A surface that mixes leucines and prolines with hydroxyl groups and long, positively charged side chains poses a double problem: a binder has to cover the nonpolar parts without stranding the polar ones. Here that surface belongs to a DNA-binding MarR family transcriptional regulator from Actinoplanes, and the binder is a helical minibinder of 73 residues. All structures and changes in binding described below are computed predictions, not experimental observations.

Target sequence: MDSLALENQVCFALTVATRHVVGLYRPLLAEVNLTHPQYLVLVALWQHGPLSVRRLGDLLHLDSGTLSPLVKRLEAAHYLRRERDPADERKVIITVTSEGEALRRRVEPMSSAAREHLGLSAEDTEQLQAVLSKLTAVSRFD

Starting binder sequence: SEPSPSEEDAQRVLDELEEYLFFMAYDGDGSPEIFEALSDAINRFPDAGGSDEEALEALIEAYEAVKSALDSQ

Predicted complex (target, then binder):
Amino acid sequence: MDSLALENQVCFALTVATRHVVGLYRPLLAEVNLTHPQYLVLVALWQHGPLSVRRLGDLLHLDSGTLSPLVKRLEAAHYLRRERDPADERKVIITVTSEGEALRRRVEPMSSAAREHLGLSAEDTEQLQAVLSKLTAVSRFD
Amino acid sequence: SEPSPSEEDAQRVLDELEEYLFFMAYDGDGSPEIFEALSDAINRFPDAGGSDEEALEALIEAYEAVKSALDSQ
Repeated sequence: MDSLALENQVCFALTVATRHVVGLYRPLLAEVNLTHPQYLVLVALWQHGPLSVRRLGDLLHLDSGTLSPLVKRLEAAHYLRRERDPADERKVIITVTSEGEALRRRVEPMSSAAREHLGLSAEDTEQLQAVLSKLTAVSRFD
Repeated sequence: SEPSPSEEDAQRVLDELEEYLFFMAYDGDGSPEIFEALSDAINRFPDAGGSDEEALEALIEAYEAVKSALDSQ
């Protein structure tokens, strides 16, 4: 394998694939006035229930600087609420509202359709996830 | 009711800046100053229905703050 061949450039391949997949979701999400990052925040909350900001950040690989504006805009749209943890005022808990749960029902068929359009088998998905997990576990060079 | 043209433009730019912030968060090589300026600019966008002019002015300030941070690199 030629390490300098374009088709062997992992970063480029991932960038192209991400652009295509995000592009598939974007028109569907536009019908419900969501950006892709906002959609991911909601997916995490729909899956895990109420989360601290730190836990949400861990799940999404995002820090507070990126999460704050996303959460704020979703709260302004009434899909989630932020509350300080009574036991620790430095800890913010994020909860999906009844409006956010209703949005889940509108979004779920769209997400299912997009996944089917990608055409990945269960085996393809499993293999992809395993490889991607290896990439995300790699430590940065110092 | 449908938002005014000014609101649609402001919302579209805000969505673009948010997606830019999102990609910077995963890039890992971005300047912390640019990242914070972008986050602060988006957070300063008013939540409530201020006038269309107020929303647009806030968004222009947000755009200029991000641009200024990028230029200082």

The model cannot place the starting binder on the target with confidence. Each design is compared with the parent, the best design up to that point, and every replacement is in the binder.

Changing leucine 14 to glutamine, in helix 1, gives a poorer predicted binder. Neither version has a reliable placement, so contacts cannot explain the loss. Leucine stays.

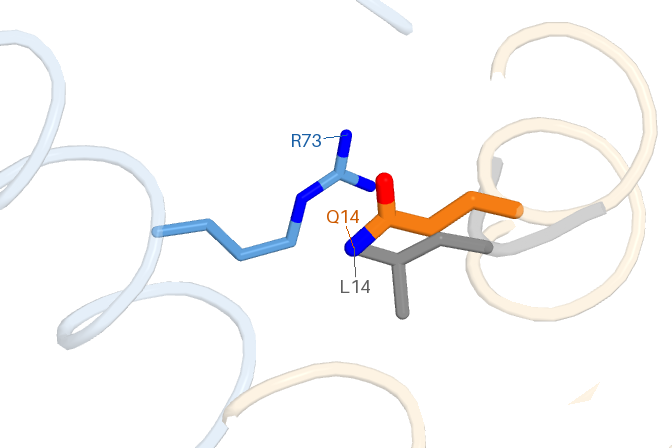
Leucine 14 to glutamine beside target Arg73, with the old side chain gray, the new one orange and the target's residues blue. Dashes in these pictures mark polar contacts in a single prediction; the text follows the consensus of the predictions, so the two can differ.

Aspartate 27 to glutamate, at the end of helix 1, leaves predicted binding about the same. The side chain grows but keeps its charge, and the placement remains uncertain. The parent is unchanged.

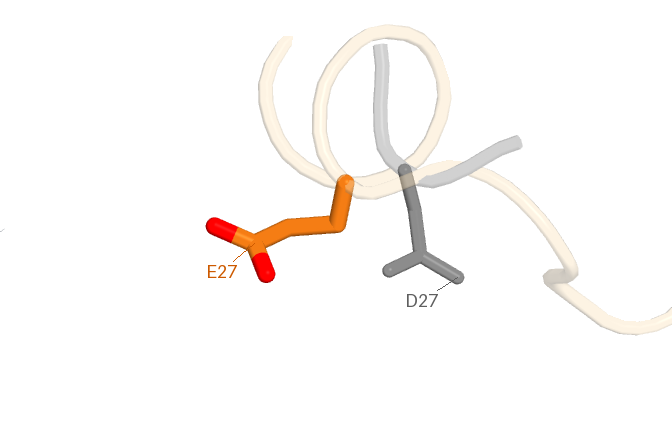
Aspartate 27 to glutamate, with no target residue near enough to draw.

With phenylalanine 22 to valine, also in helix 1, the design is a better predicted binder. A defined complex now emerges, with the valine against target Pro37 and Leu70. This nonpolar patch probably has room for a compact side chain but not an aromatic ring. The design becomes the parent.

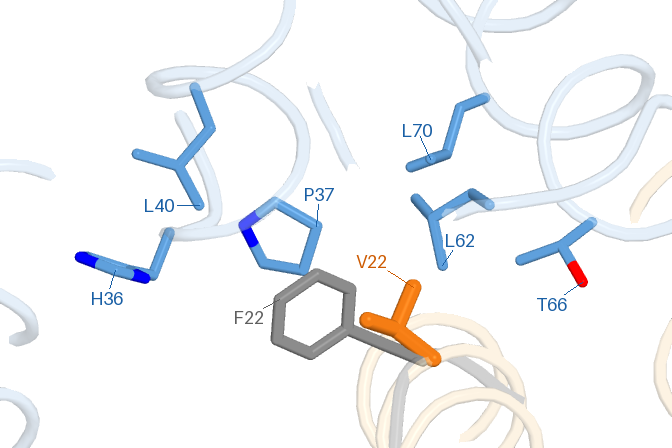
Phenylalanine 22 to valine among target His36, Pro37, Leu40, Leu62, Thr66 and Leu70.

Aspartate 15 to asparagine, in helix 1, makes no real difference to predicted binding. Both residues rest against target Thr35, and a salt bridge to target Arg73 becomes a hydrogen bond. A neutral polar partner seems sufficient here, but the replacement is not adopted.

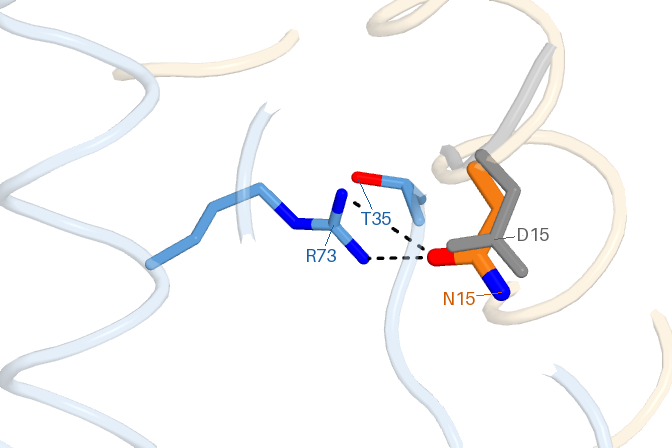
Aspartate 15 to asparagine near target Thr35 and Arg73.

Glutamine 11 to arginine, leucine 14 to methionine, valine 22 to tryptophan and tyrosine 26 to phenylalanine, all in helix 1, together make a far poorer predicted binder. The placement becomes uncertain. In the parent, Gln11 grazes target Arg73 and Leu14 lies against it, while Tyr26 contacts target His61 and Leu62 and hydrogen bonds to the backbone of target Leu60. Renewed bulk at 22, the missing hydroxyl at 26 and a positive charge near Arg73 are all plausible causes that this design cannot separate. It is dropped.

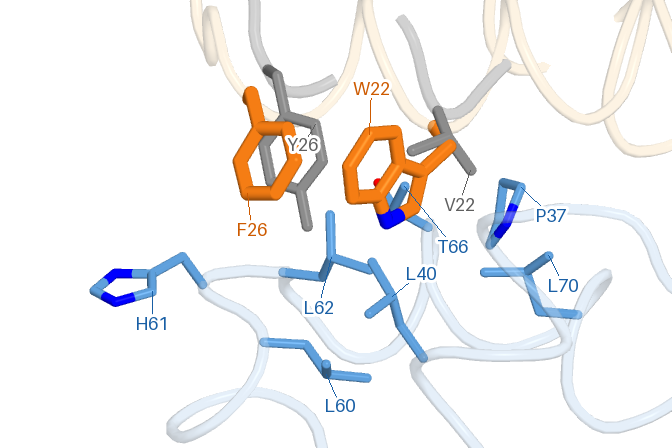
Valine 22 to tryptophan and tyrosine 26 to phenylalanine, with target Pro37, Leu40, Leu60, His61, Leu62, Thr66 and Leu70.

Pairing aspartate 15 to asparagine with asparagine 43 to phenylalanine, in helix 2, yields a much poorer predicted binder. The parent's Asn43 sits against target Pro69 and Lys72, with a backbone hydrogen bond to the lysine, whereas the variant has no dependable placement. Since the replacement at 15 is harmless alone, suspicion falls on the ring, which may fit badly at this partly polar spot. The parent stands.

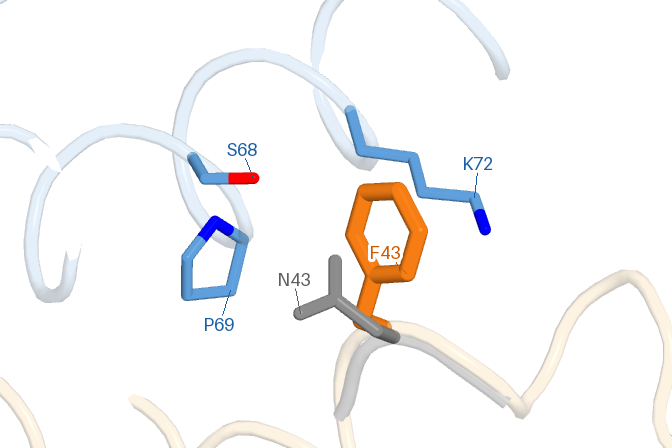
Asparagine 43 to phenylalanine, laid onto the parent's pose, near target Ser68, Pro69 and Lys72.

Leucine 14 to lysine produces a poorer predicted binder. Leucine's contact with target Arg73 gives way to an uncertain complex, perhaps because two positive side chains would have to meet. Leucine is retained.

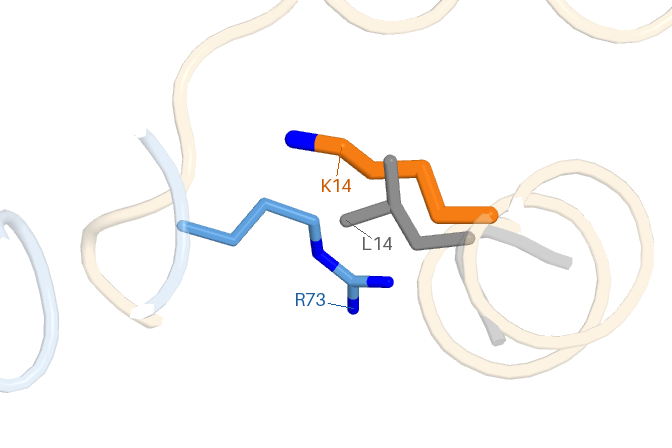
Leucine 14 to lysine next to target Arg73.

The next design combines glutamate 2 to proline in the opening loop, aspartate 15 to asparagine, and serine 39 to alanine and asparagine 43 to glutamate in helix 2. It is a better predicted binder. Position 2 has no lasting target contact either way, position 39 still only brushes target Gly65 and Pro69, and Asn15 again hydrogen bonds to target Arg73. Glu43 keeps contact with target Pro69 and Lys72 and reaches a hydrogen bond with target Ser68. An acid suits that neighborhood, although its contribution is not isolated. All four replacements carry forward.

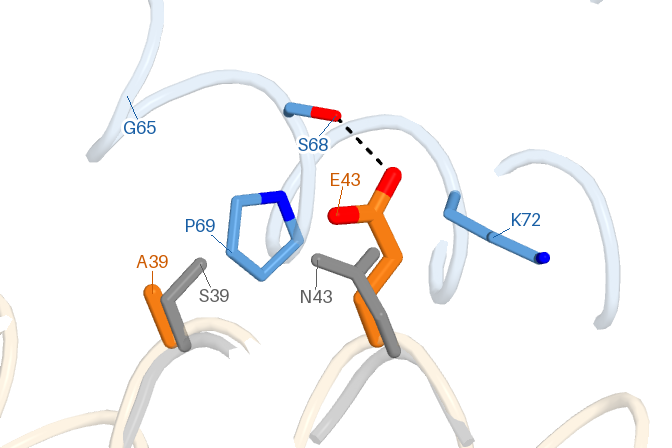
Asparagine 43 to glutamate and serine 39 to alanine, with target Gly65, Ser68, Pro69 and Lys72.

A better predicted binder also results from proline 46 to valine, in helix 2. Valine keeps the contacts with target Lys72 and Arg73 but loses the one with Ala76. Nearby, binder Glu43 gains a salt bridge to Lys72, and binder Asp47 settles against the same lysine. Removing proline restores a backbone NH and may let the helix present its acids better. This is the new parent.

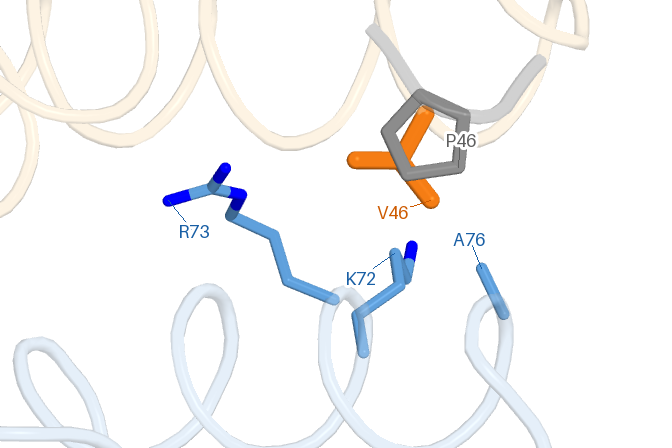
Proline 46 to valine beside target Lys72, Arg73 and Ala76.

Aspartate 47 to serine, one residue along, makes the design a poorer predicted binder. Close contact and a salt bridge with target Lys72 are reduced to a hydrogen bond. Charge appears to matter more here than at position 15, and aspartate stays.

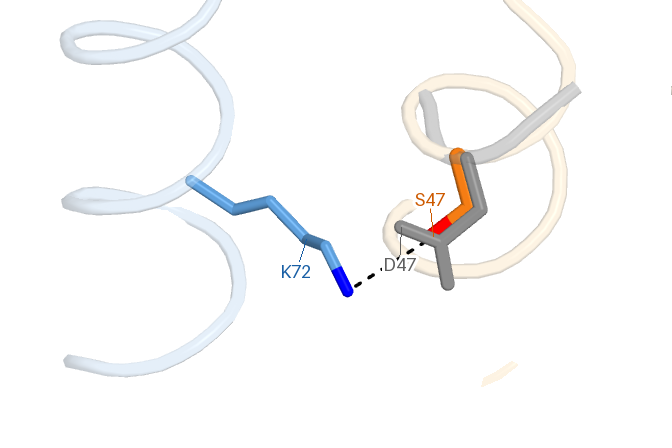
Aspartate 47 to serine near target Lys72.

Leucine 14 to isoleucine together with glutamate 43 to tyrosine gives a far poorer predicted binder, with no trustworthy placement. Tyrosine cannot reproduce the salt bridge to target Lys72, and isoleucine changes the shape offered to target Arg73. Either may be responsible, though the result echoes the earlier ring at 43. Neither is kept.

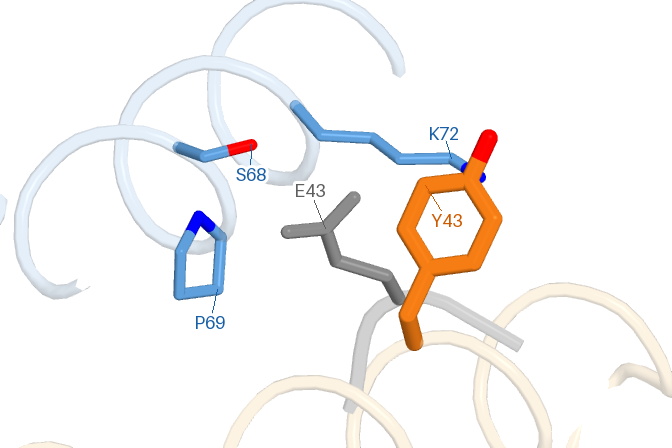
Glutamate 43 to tyrosine, with target Ser68, Pro69 and Lys72.

Alanine 25 to serine and tyrosine 26 to tryptophan, late in helix 1, make a better predicted binder. Serine touches target Thr66 as alanine does. Tryptophan preserves the contacts with target His61 and Leu62 and the hydrogen bond to the Leu60 backbone, and extends to target Leu40. Binder Val22 gains target Leu62, while binder Leu21 and Phe35 lose target Pro69 and Gly65, respectively. The indole plausibly helps by covering more nonpolar surface while still donating a hydrogen bond, but the credit belongs to the pair. Both enter the parent.

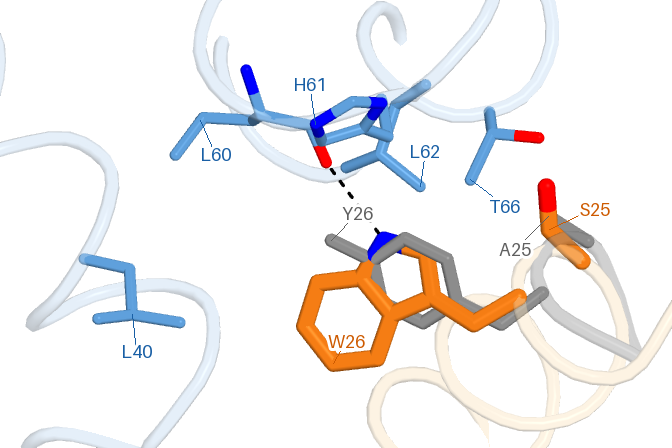
Tyrosine 26 to tryptophan and alanine 25 to serine, with target Leu40, Leu60, His61, Leu62 and Thr66.

Leucine 14 to phenylalanine leaves a much poorer predicted binder. The model no longer settles on a complex, which suggests that a rigid ring cannot take leucine's place against target Arg73. The design is set aside.

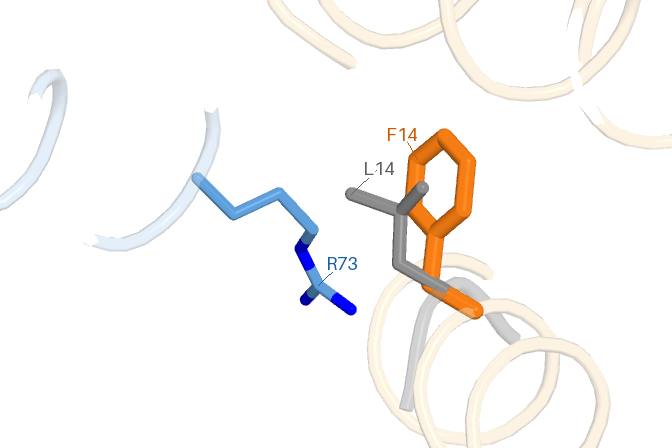
Leucine 14 to phenylalanine beside target Arg73.

After leucine 38 to valine, in helix 2, the design is a better predicted binder. Neither residue makes a persistent target contact. Binder Leu21 regains target Pro69 and binder Glu19 loses target Thr35, hinting at a small shift of the helices, but the contacts do not really explain the gain. Valine carries forward.

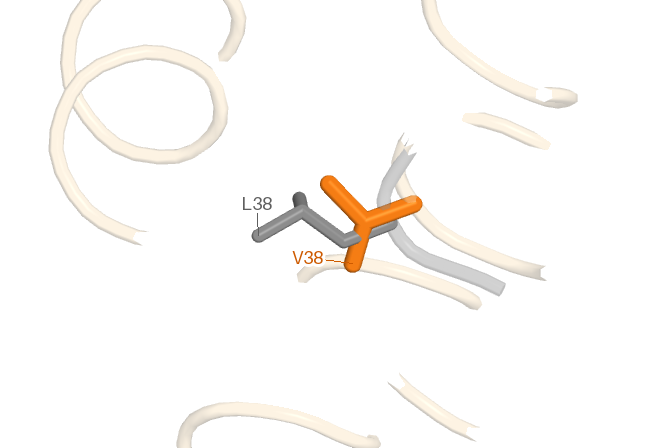
Leucine 38 to valine, with no target residue within drawing range.

Serine 6 to threonine with leucine 14 to glutamine, both in helix 1, gives an about equally good predicted binder. Position 6 stays clear of the target. Glutamine keeps the contact with target Arg73 and adds a hydrogen bond to it, while binder Leu21 loses target Pro69. Glutamine's earlier cost is absent, so it seems to depend on the surrounding sequence. The parent remains.

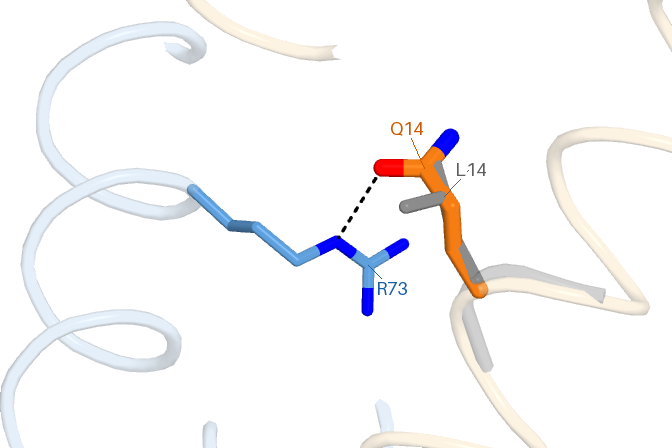
Leucine 14 to glutamine alongside target Arg73.

Glutamate 19 to leucine and phenylalanine 23 to tryptophan in helix 1, combined with valine 46 to leucine and aspartate 47 to glutamate in helix 2, give a poorer predicted binder. Leu19 still touches target Pro37 but forfeits the salt bridge to target Arg26. Trp23 newly reaches target Thr18 and Val22. Leu46 touches target Arg73 as well as Lys72, the valine's only partner by now, and Glu47 keeps the salt bridge to Lys72 with less close contact. Binder Leu21 and Glu43 also lose contact with target Pro69 and Ser68, respectively. The added surface apparently fails to repay these losses, and none of the replacements is kept.

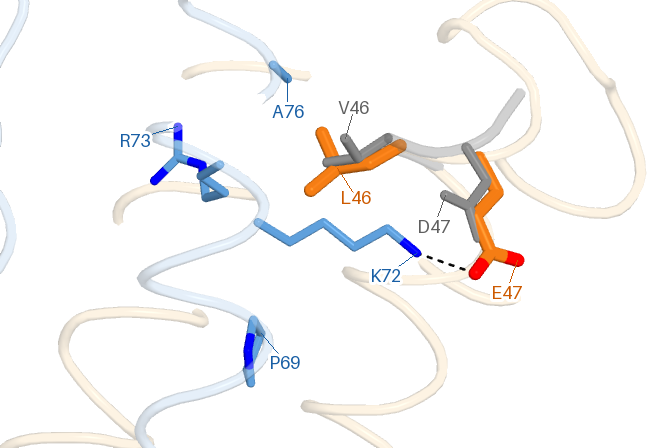
Valine 46 to leucine and aspartate 47 to glutamate, with target Pro69, Lys72, Arg73 and Ala76.

Glutamine 11 to asparagine, with tyrosine 63 to glutamate in helix 3, leaves predicted binding essentially level. Asparagine turns a glancing contact with target Arg73 into a hydrogen bond, to no evident benefit, and position 63 remains off the interface. The parent is retained.

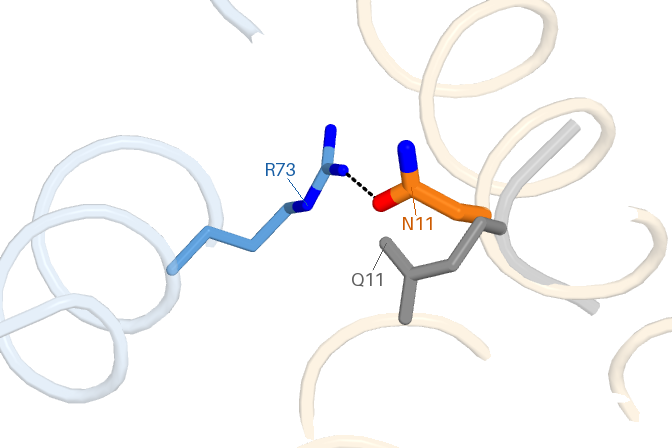
Glutamine 11 to asparagine near target Arg73.

The best design overall is the one that introduces Val38. It also carries Pro2, Asn15, Val22, Ser25, Trp26, Ala39, Glu43 and Val46, and is a far better predicted binder than the start, with a confidently modelled interface.

Final binder sequence: SPPSPSEEDAQRVLNELEEYLVFMSWDGDGSPEIFEAVADAIERFVDAGGSDEEALEALIEAYEAVKSALDSQ

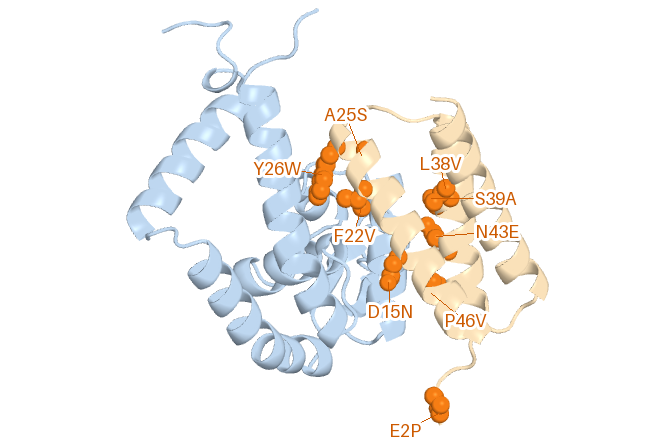
The final complex, with the target pale blue, the binder pale orange and side chains that differ from the start as orange spheres.

For this target, the predictions favor two helices that bring fitted nonpolar groups and well-placed acids. On helix 1, they favor compact valine at 22 against target Pro37 and Leu62, and at 26 a large aromatic that can hydrogen bond to the target's Leu60 backbone. Binder Leu21 and Ser25 cover target Thr66. Binder Glu19 pairs with target Arg26, while Glu18, never varied, pairs with Arg73 and hydrogen bonds to Thr35 and Gln38. Position 15 accepts an acid or an amide, and position 14 suits leucine, with glutamine tolerated in a later background.

On helix 2, Ile42 lies against target Pro69 and Arg73, and the predictions favor acids at 43 and 47 around target Lys72, valine over proline at 46, and valine at the noncontacting position 38. They disfavor rings at 14 and 22, and probably at 43, along with lysine at 14 and the loss of the negative charge at 47.